Side-chain changes in a nanobody modelled against the RusA endonuclease

The target, a bacterial RusA family crossover junction endodeoxyribonuclease: MIEFTIPGEPTGKARPVVTKTGAFTPKKTVLYENLVKTVYSGEILDGFLEANIKAYYAIPKSKPKNKKELMKQGVIRPDKKPDCDNVAKIILDALNGIAYADDKQVVRLTVEKWYSDKPRVEVVLSSVLGRCVFNDH

The starting binder, a nanobody of 116 residues: EVQLVESGGGLVQAGGSLRLSCAASGSTDNVNQVGWYRQAPGKQRVVVASIFLGVKINYSNSVKGRFTISRDNAKNTVYLQMNSLKPEDTAVYYCWLEFVDLTRYWGQGTQVTVSS

Here is the predicted structure of the unmutated complex.
């Protein structure tokens, strides 16, 4: 089990921007992926993996105090972008060649969206039992 | 465009050593990550070693203390020094480069065979 935290507000994988000169990856995506690689300090994981991702979004300053408190307590959840799938994609893509060979090794994925006064993304990577049952190829 | 060519593979007896080389043709300015993977017959490809930002080095637990990854920027070459080789190290070894814009290149692979 390897746990790590990516500081800053959750970022999602952006679609490549297509122009007359070709497609390119947005700078925000490049910067966030490199941040994920920088903060990862765990070992390399082989075999089947599970990923648990908790994305903590900044509490909007414009909300009334009572709603801000409900957000902090987890009663009110984020109903805004980036979506769960895009948060997972940018993190799992960034860890290719760092934490594992290929994110297809991740066979179970949980993503949760929360508010917090400390925006961040918490990630847990775990090995999944079952390799021995399917190891006949 | 960058092309990667691995060399230095071959047949070696258990306990022996090999040094793999991965020569890059083209500019390797702004390389973000370099690494080595291996794939044994009938197995999935696995990470062996990697260097991120020239300073953050990772090894798989199966090779720690036996393998050393390094890079020579002047020669545009990535190395894997493999010592105390075991039959379970038998695989095709691939090098990989990633640039700061996340563009990735793979080598064609070199065979390493360790006999008992």
């Amino acid at each position: 089990m390897i746990e790590f935290t990516i500081p800053g507000e959750p970022t999602g994988k952006a679609r490549p921007v297509v122009t007359k000169t070709g497609a390119f990856t947005p700078k925000k995506t490049v910067l966030y992926e490199n941040l994920v690689k920088t903060v990862y300090s765990g070992e390399i994981l082989d075999g089947f993996l599970e990923a648990n991702i908790k994305a903590y979004y900044a509490i909007p300053k414009s909300k009334p105090k009572n709603k801000k408190e409900l957000m902090k307590q987890g009663v009110i959840r984020p109903d805004k972008k980036p979506d769960c799938d895009n948060v997972a994609k940018i993190i799992l893509d960034a860890l290719n060649g760092i934490a594992y060979a290929d994110d297809k090794q991740v066979v179970r994925l949980t993503v949760e969206k929360w508010y917090s006064d400390k925006p961040r993304v918490e990630v847990v990577l775990s090995s999944v039992l079952g390799r021995c049952v399917f190891n006949d190829h | 465009e960058v092309q990667l060519v691995e060399s230095g593979g071959g047949l070696v007896q258990a306990g022996g050593s090999l040094r793999l080389s991965c020569a890059a043709s083209g500019s390797t300015d702004n390389v973000n990550q370099v690494g080595w993977y291996r794939q044994a017959p009938g197995k999935q490809r696995v990470v062996v070693a990697s260097i991120f930002l020239g300073v953050k080095i990772n090894y798989s637990n199966s090779v720690k203390g036996r393998f050393t990854i390094s890079r020579d920027n002047a020669k545009n070459t990535v190395y894997l020094q493999m010592n105390s080789l075991k039959p379970e190290d038998t695989a095709v070894y691939y090098c990989w480069l990633e640039f700061v814009d996340l563009t990735r290149y793979w080598g064609q692979g070199t065979q390493v065979t360790v006999s008992s």

The site combined a helical stretch of the target, bearing Val30, Glu33, Asn34, Lys37 and Thr38, with loops around Ile44 and Ile98. All structures and binding effects described here were computed, not measured. Numbering runs sequentially along each chain and follows no antibody scheme. Each variant was made from the best design so far, called the working design, and compared with it.

We began with L102V in the binder's CDR3, where leucine lay against the target's Val30 and Glu33. Predicted binding was reduced. No reliable pose emerged, and the shorter, branched valine may have been unable to reach the helix.

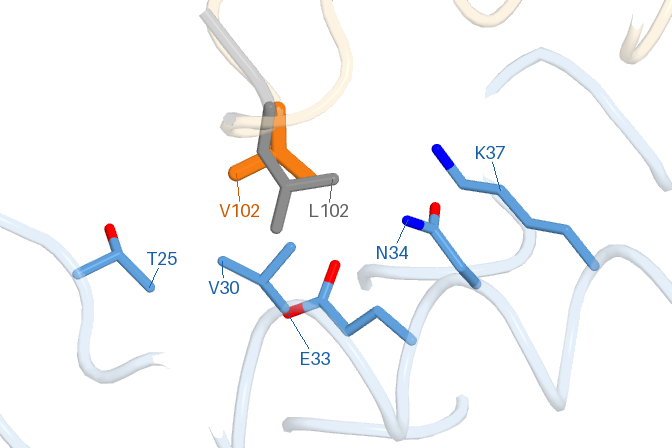
L102V overlaid on the earlier pose near target Val30 and Glu33, with the old side chain gray, the new one orange and target residues blue. Throughout, dashed lines are the polar contacts of just the one model drawn; the text goes by what most predictions agree on, which may be fewer bonds.

N32L, in CDR1, replaced an asparagine that hydrogen-bonded to the target's Asn34. This too reduced predicted binding, leaving the placement uncertain. Leucine is similar in size, but its side chain cannot form that bond.

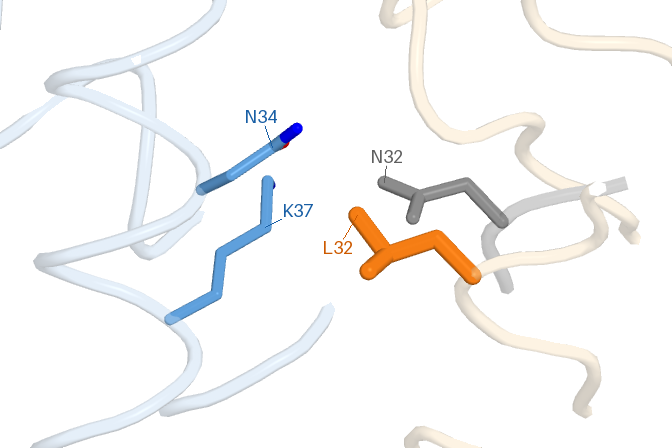
N32L beside target Asn34 and Lys37.

W96L changed a CDR3 tryptophan that rested on the target's Gly97. Predicted binding was essentially unchanged. Leucine made no lasting contact, and binder Gln33 slipped off target Ile98, so the large ring seemed dispensable.

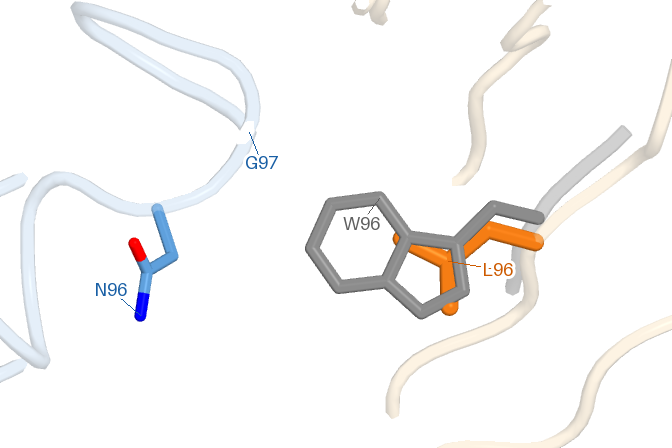
W96L near target Asn96 and Gly97.

L53N and K56W came together in CDR2. Leu53 grazed the target's Thr38, while Lys56 hydrogen-bonded to the backbone of target Lys37, Thr38 and Tyr40. The pair left predicted binding about the same. Neither new residue held a contact, though binder Gln33 gained a hydrogen bond to target Lys37. Lysine suits the exposed carbonyls at a helix end, yet those bonds were apparently not essential.

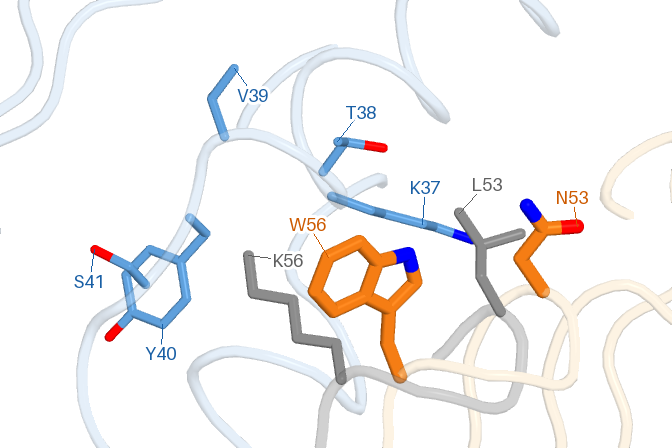
L53N and K56W by the target stretch from Lys37 to Ser41.

L102Y put an aromatic ring in place of the leucine on target Val30 and Glu33. Predicted binding was reduced, with no dependable pose. Since both valine and tyrosine fared poorly, the position probably favored a long, flexible side chain.

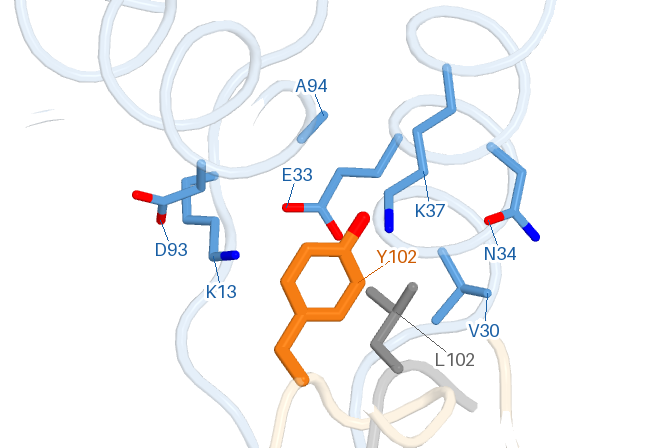
L102Y among target Val30, Glu33, Asp93 and their neighbors.

F52E altered the CDR2 phenylalanine nestled against target Lys37, Thr38 and Ile98. The result was reduced predicted binding, and the complex could not be modelled with confidence. Despite the nearby lysine, a carboxylate was probably a poor substitute for a ring covering nonpolar surface.

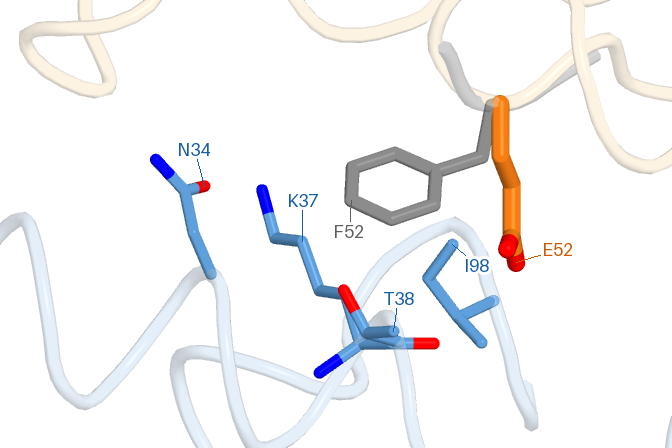
F52E overlaid on the earlier pose, with target Asn34, Lys37, Thr38 and Ile98.

N32D was paired with K56W, changing the partner of target Asn34 and the lysine bonded to the helix end. Predicted binding was reduced, and no trustworthy pose remained. Because Trp56 had been tolerated in another pair, suspicion fell on Asp32, which adds a charge and lacks the amide's hydrogen-bond donor. It was not tested alone.

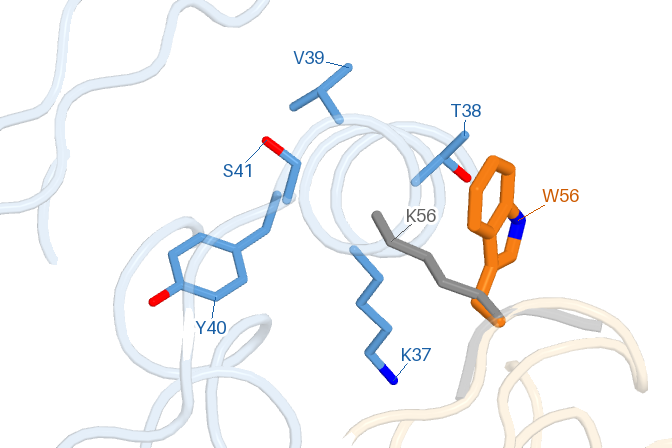
K56W overlaid on the earlier pose, along target Lys37 to Ser41.

N32W set a tryptophan where the binder's asparagine met target Asn34. The variant showed reduced predicted binding and no settled pose. Hydrophobic, acidic and aromatic replacements had now all accompanied losses, suggesting a need for a small, neutral amide.

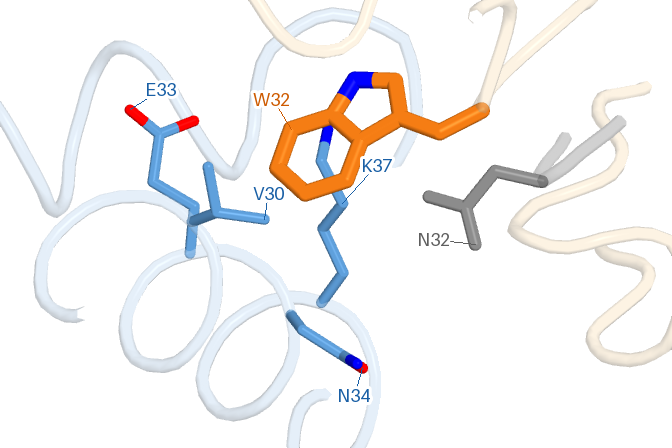
N32W facing target Val30, Glu33, Asn34 and Lys37.

W96Y revisited the tryptophan lying on target Gly97. Predicted binding hardly moved. Tyrosine only brushed target Asn96, while the binder's framework Tyr37 gained a hydrogen bond to the backbone of target Gly97. Position 96 again looked permissive, and the starting sequence remained the working design.

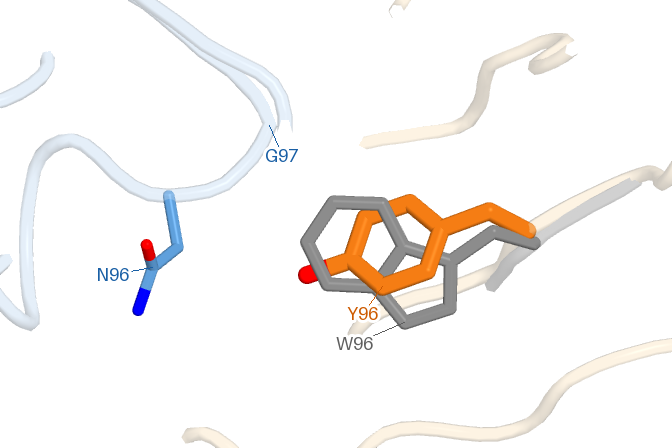
W96Y next to target Asn96 and Gly97.

N58F changed a CDR2 asparagine that leaned on the target's Ile44. Predicted binding was improved, and this became the working design. Phenylalanine reached target Tyr40 and Ile98 as well as Ile44, and binder Gln33 gained a hydrogen bond to target Lys37. The ring likely covered a hydrophobic patch that the small polar residue had left largely exposed.

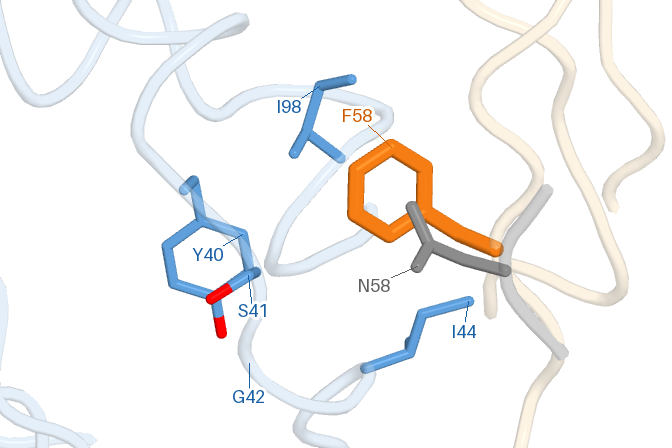
N58F with target Tyr40, Ile44 and Ile98.

L102K and R104T were combined in CDR3. Leu102 touched target Val30 and Glu33; Arg104 lay on target Asn96 and bonded to its backbone, close to the like charge of target Lys37. Predicted binding was about unchanged, and the pair was set aside. Lys102 formed a salt bridge with target Glu33 and a hydrogen bond to the backbone of target Asp93, but itself approached target Lys37. Thr104 made no stable contact, and binder Tyr37 stopped resting on target Gly97. Gains and losses may have cancelled.

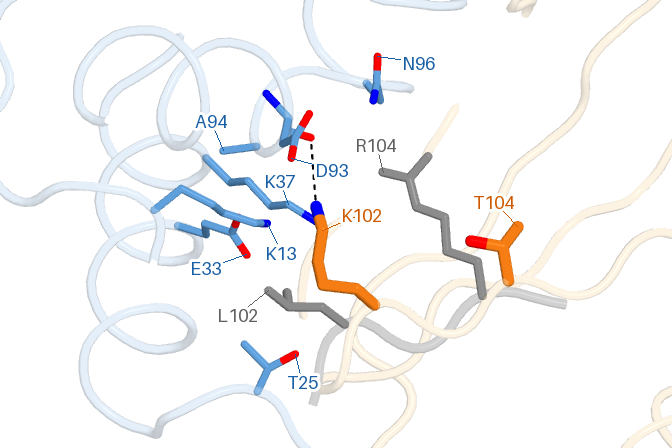
L102K and R104T near target Glu33, Lys37, Asp93 and Asn96.

V100I enlarged a CDR3 valine that skimmed target Val30 and Asn34. There was no clear change in predicted binding, so valine stayed. The new hydrogen bond to target Asn34 came from the binder's backbone, and the extra carbon seemed to add little.

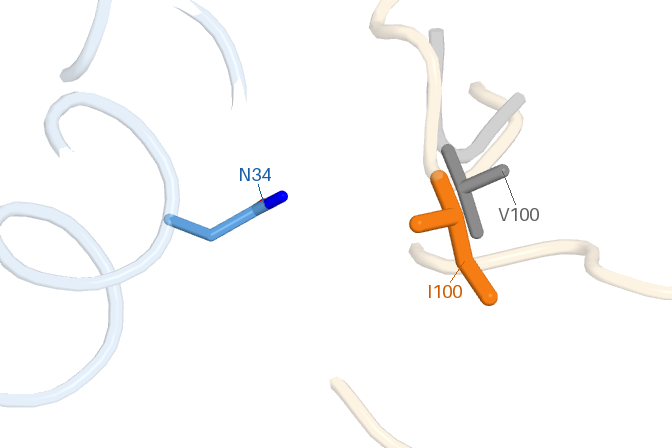
V100I beside target Asn34.

E98I and R104Y changed the CDR3 glutamate that formed a salt bridge with target Lys37 and the arginine on target Asn96. Predicted binding was sharply reduced, and no credible pose was found. Losing the salt bridge was a plausible cause, but the tyrosine's part could not be separated.

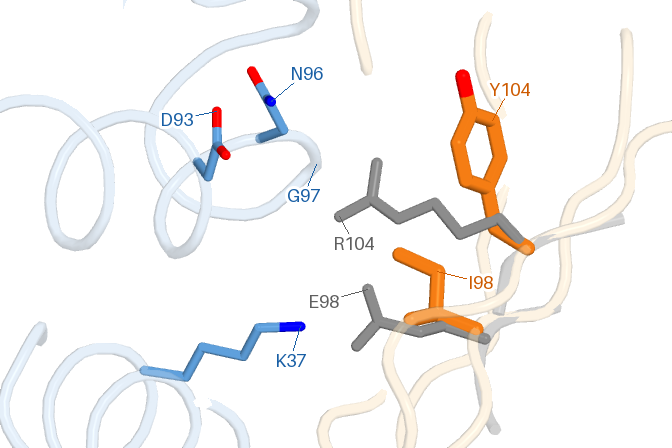
E98I and R104Y overlaid on the earlier pose, with target Lys37, Asp93, Asn96 and Gly97.

D101G removed a CDR3 side chain that only lightly touched target Thr25 and Val30. Predicted binding was improved, and glycine was carried forward. It made only glancing contacts, but its neighbors shifted: binder Val100 settled on target Val30, and binder Leu102 traded Val30 for target Asp93 and Ala94. Binder Arg104 moved away from target Lys37, while binder Phe58 lost target Tyr40. Glycine may have let the loop fit better, or removed an unwelcome negative charge near target Glu33.

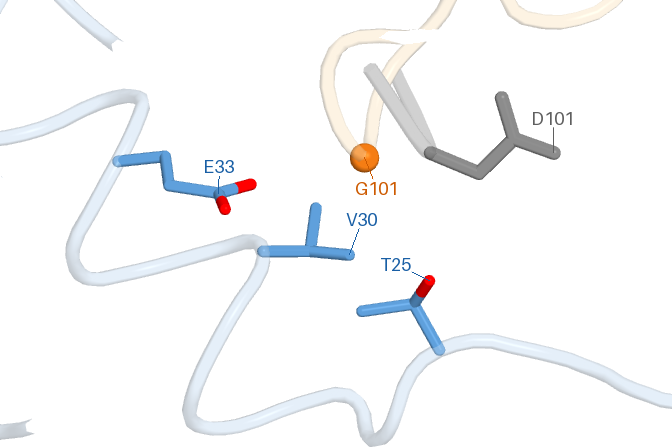
D101G near target Thr25, Val30 and Glu33, with the old binder overlaid on the new pose.

Q33L in CDR1 came with I57K in CDR2. Gln33 hydrogen-bonded to target Lys37 and the Gly97 backbone and touched target Ile98; Ile57 had no persistent contact. Together they improved predicted binding, and both entered the working design. Leu33 kept only the contact with target Ile98, and Lys57 stayed clear of the target. Binder Phe58 regained target Tyr40, while binder Tyr37 lost its hold on target Gly97. A nonpolar partner may have suited target Ile98, though neither change could be credited alone.

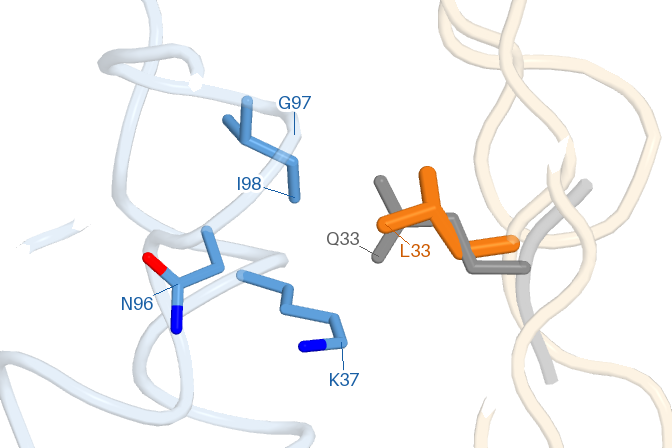
Q33L near target Lys37, Gly97 and Ile98.

R104T was then made by itself, replacing the arginine that now bonded to the backbone of target Asp93 and lay on target Asn96. The change improved predicted binding and was kept. Threonine made no regular contact, so the contacts did not explain the gain. Its earlier neutral showing had come with Lys102 and a different working design.

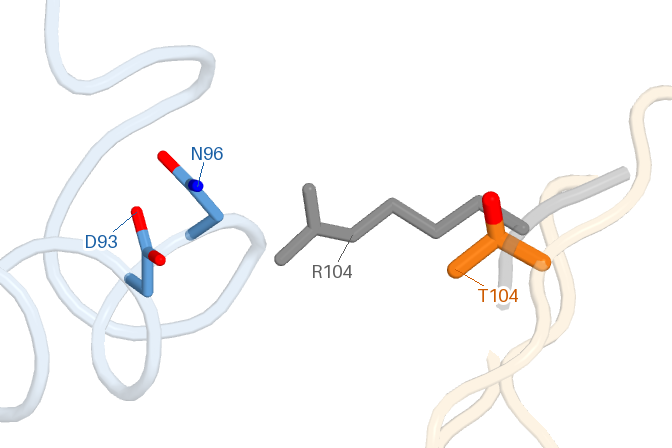
R104T beside target Asp93 and Asn96.

S50V replaced a CDR2 serine hydrogen-bonded to the backbone of target Gly97. Predicted binding was greatly reduced, and the binder could not be placed reliably. Valine has no hydroxyl to make that bond, and its branching may have crowded the target's loop.

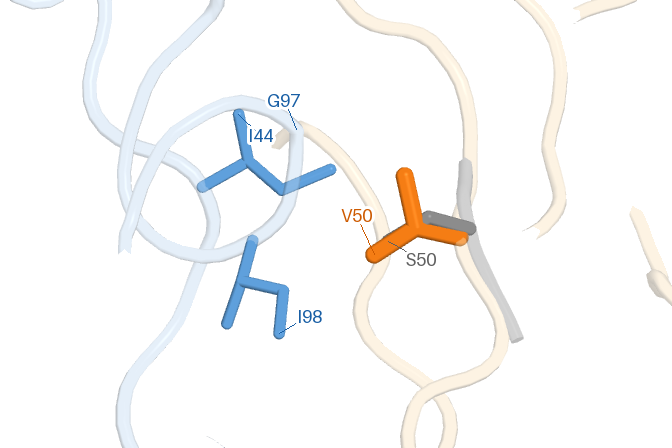
S50V overlaid on the earlier pose, with target Ile44, Gly97 and Ile98.

L33P changed the CDR1 leucine resting on target Ile98. Predicted binding was reduced, so leucine stayed. Proline lay against target Lys37 instead. Binder Asn32 lost its bond to target Asn34, binder Leu102 left target Glu33, and binder Glu98 came close to that same acidic residue. The rigid proline probably distorted CDR1 and disturbed its neighbors.

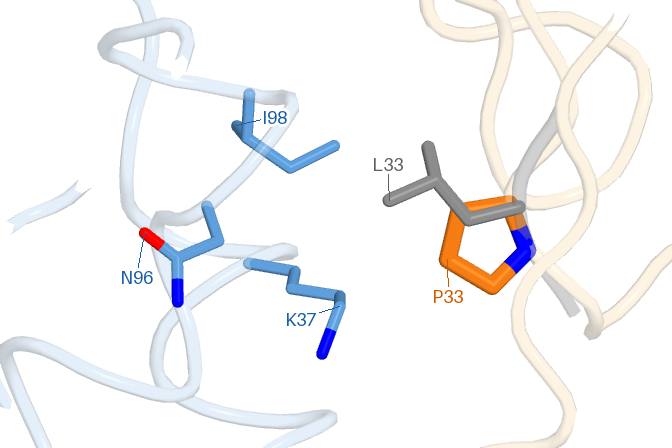
L33P among target Lys37, Asn96 and Ile98.

The best design carried Q33L, I57K, N58F, D101G and R104T. Its predicted binding was greatly improved over the start, and its interface was modelled with confidence.

Its sequence: EVQLVESGGGLVQAGGSLRLSCAASGSTDNVNLVGWYRQAPGKQRVVVASIFLGVKKFYSNSVKGRFTISRDNAKNTVYLQMNSLKPEDTAVYYCWLEFVGLTTYWGQGTQVTVSS

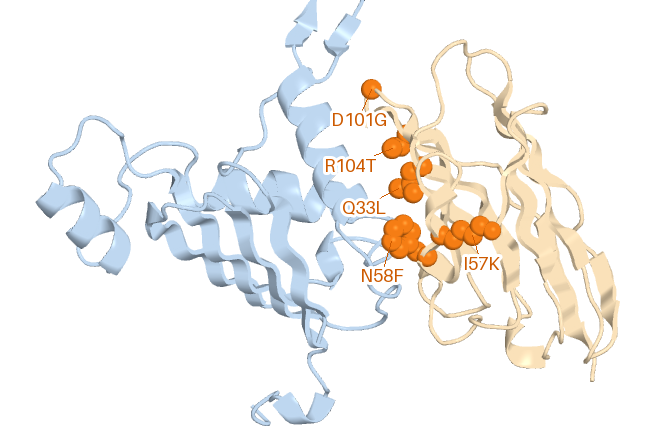
The final complex, with the target pale blue, the binder pale orange and the changed side chains as orange spheres.

What did this target want from a binder? The predictions favored nonpolar cover for its hydrophobic surface: binder Phe58 over target Tyr40, Ile44 and Ile98, binder Phe52 against the helix, and probably binder Leu33 on target Ile98. Binder Leu102 suited target Val30 and Glu33, with lysine tolerated in a paired change.

They also favored a few precise polar partners: binder Asn32 for target Asn34, binder Ser50 for the target's Gly97 backbone, and probably binder Glu98 for target Lys37. Elsewhere in CDR3, glycine at 101 and threonine at 104 were preferred to the original charged residues, while binder positions 53, 56, 96 and 100 tolerated the changes tried. The things to avoid in the binder, by these predictions, were replacing Asn32, proline at 33, valine at 50, an acid at 52, and valine or tyrosine at 102.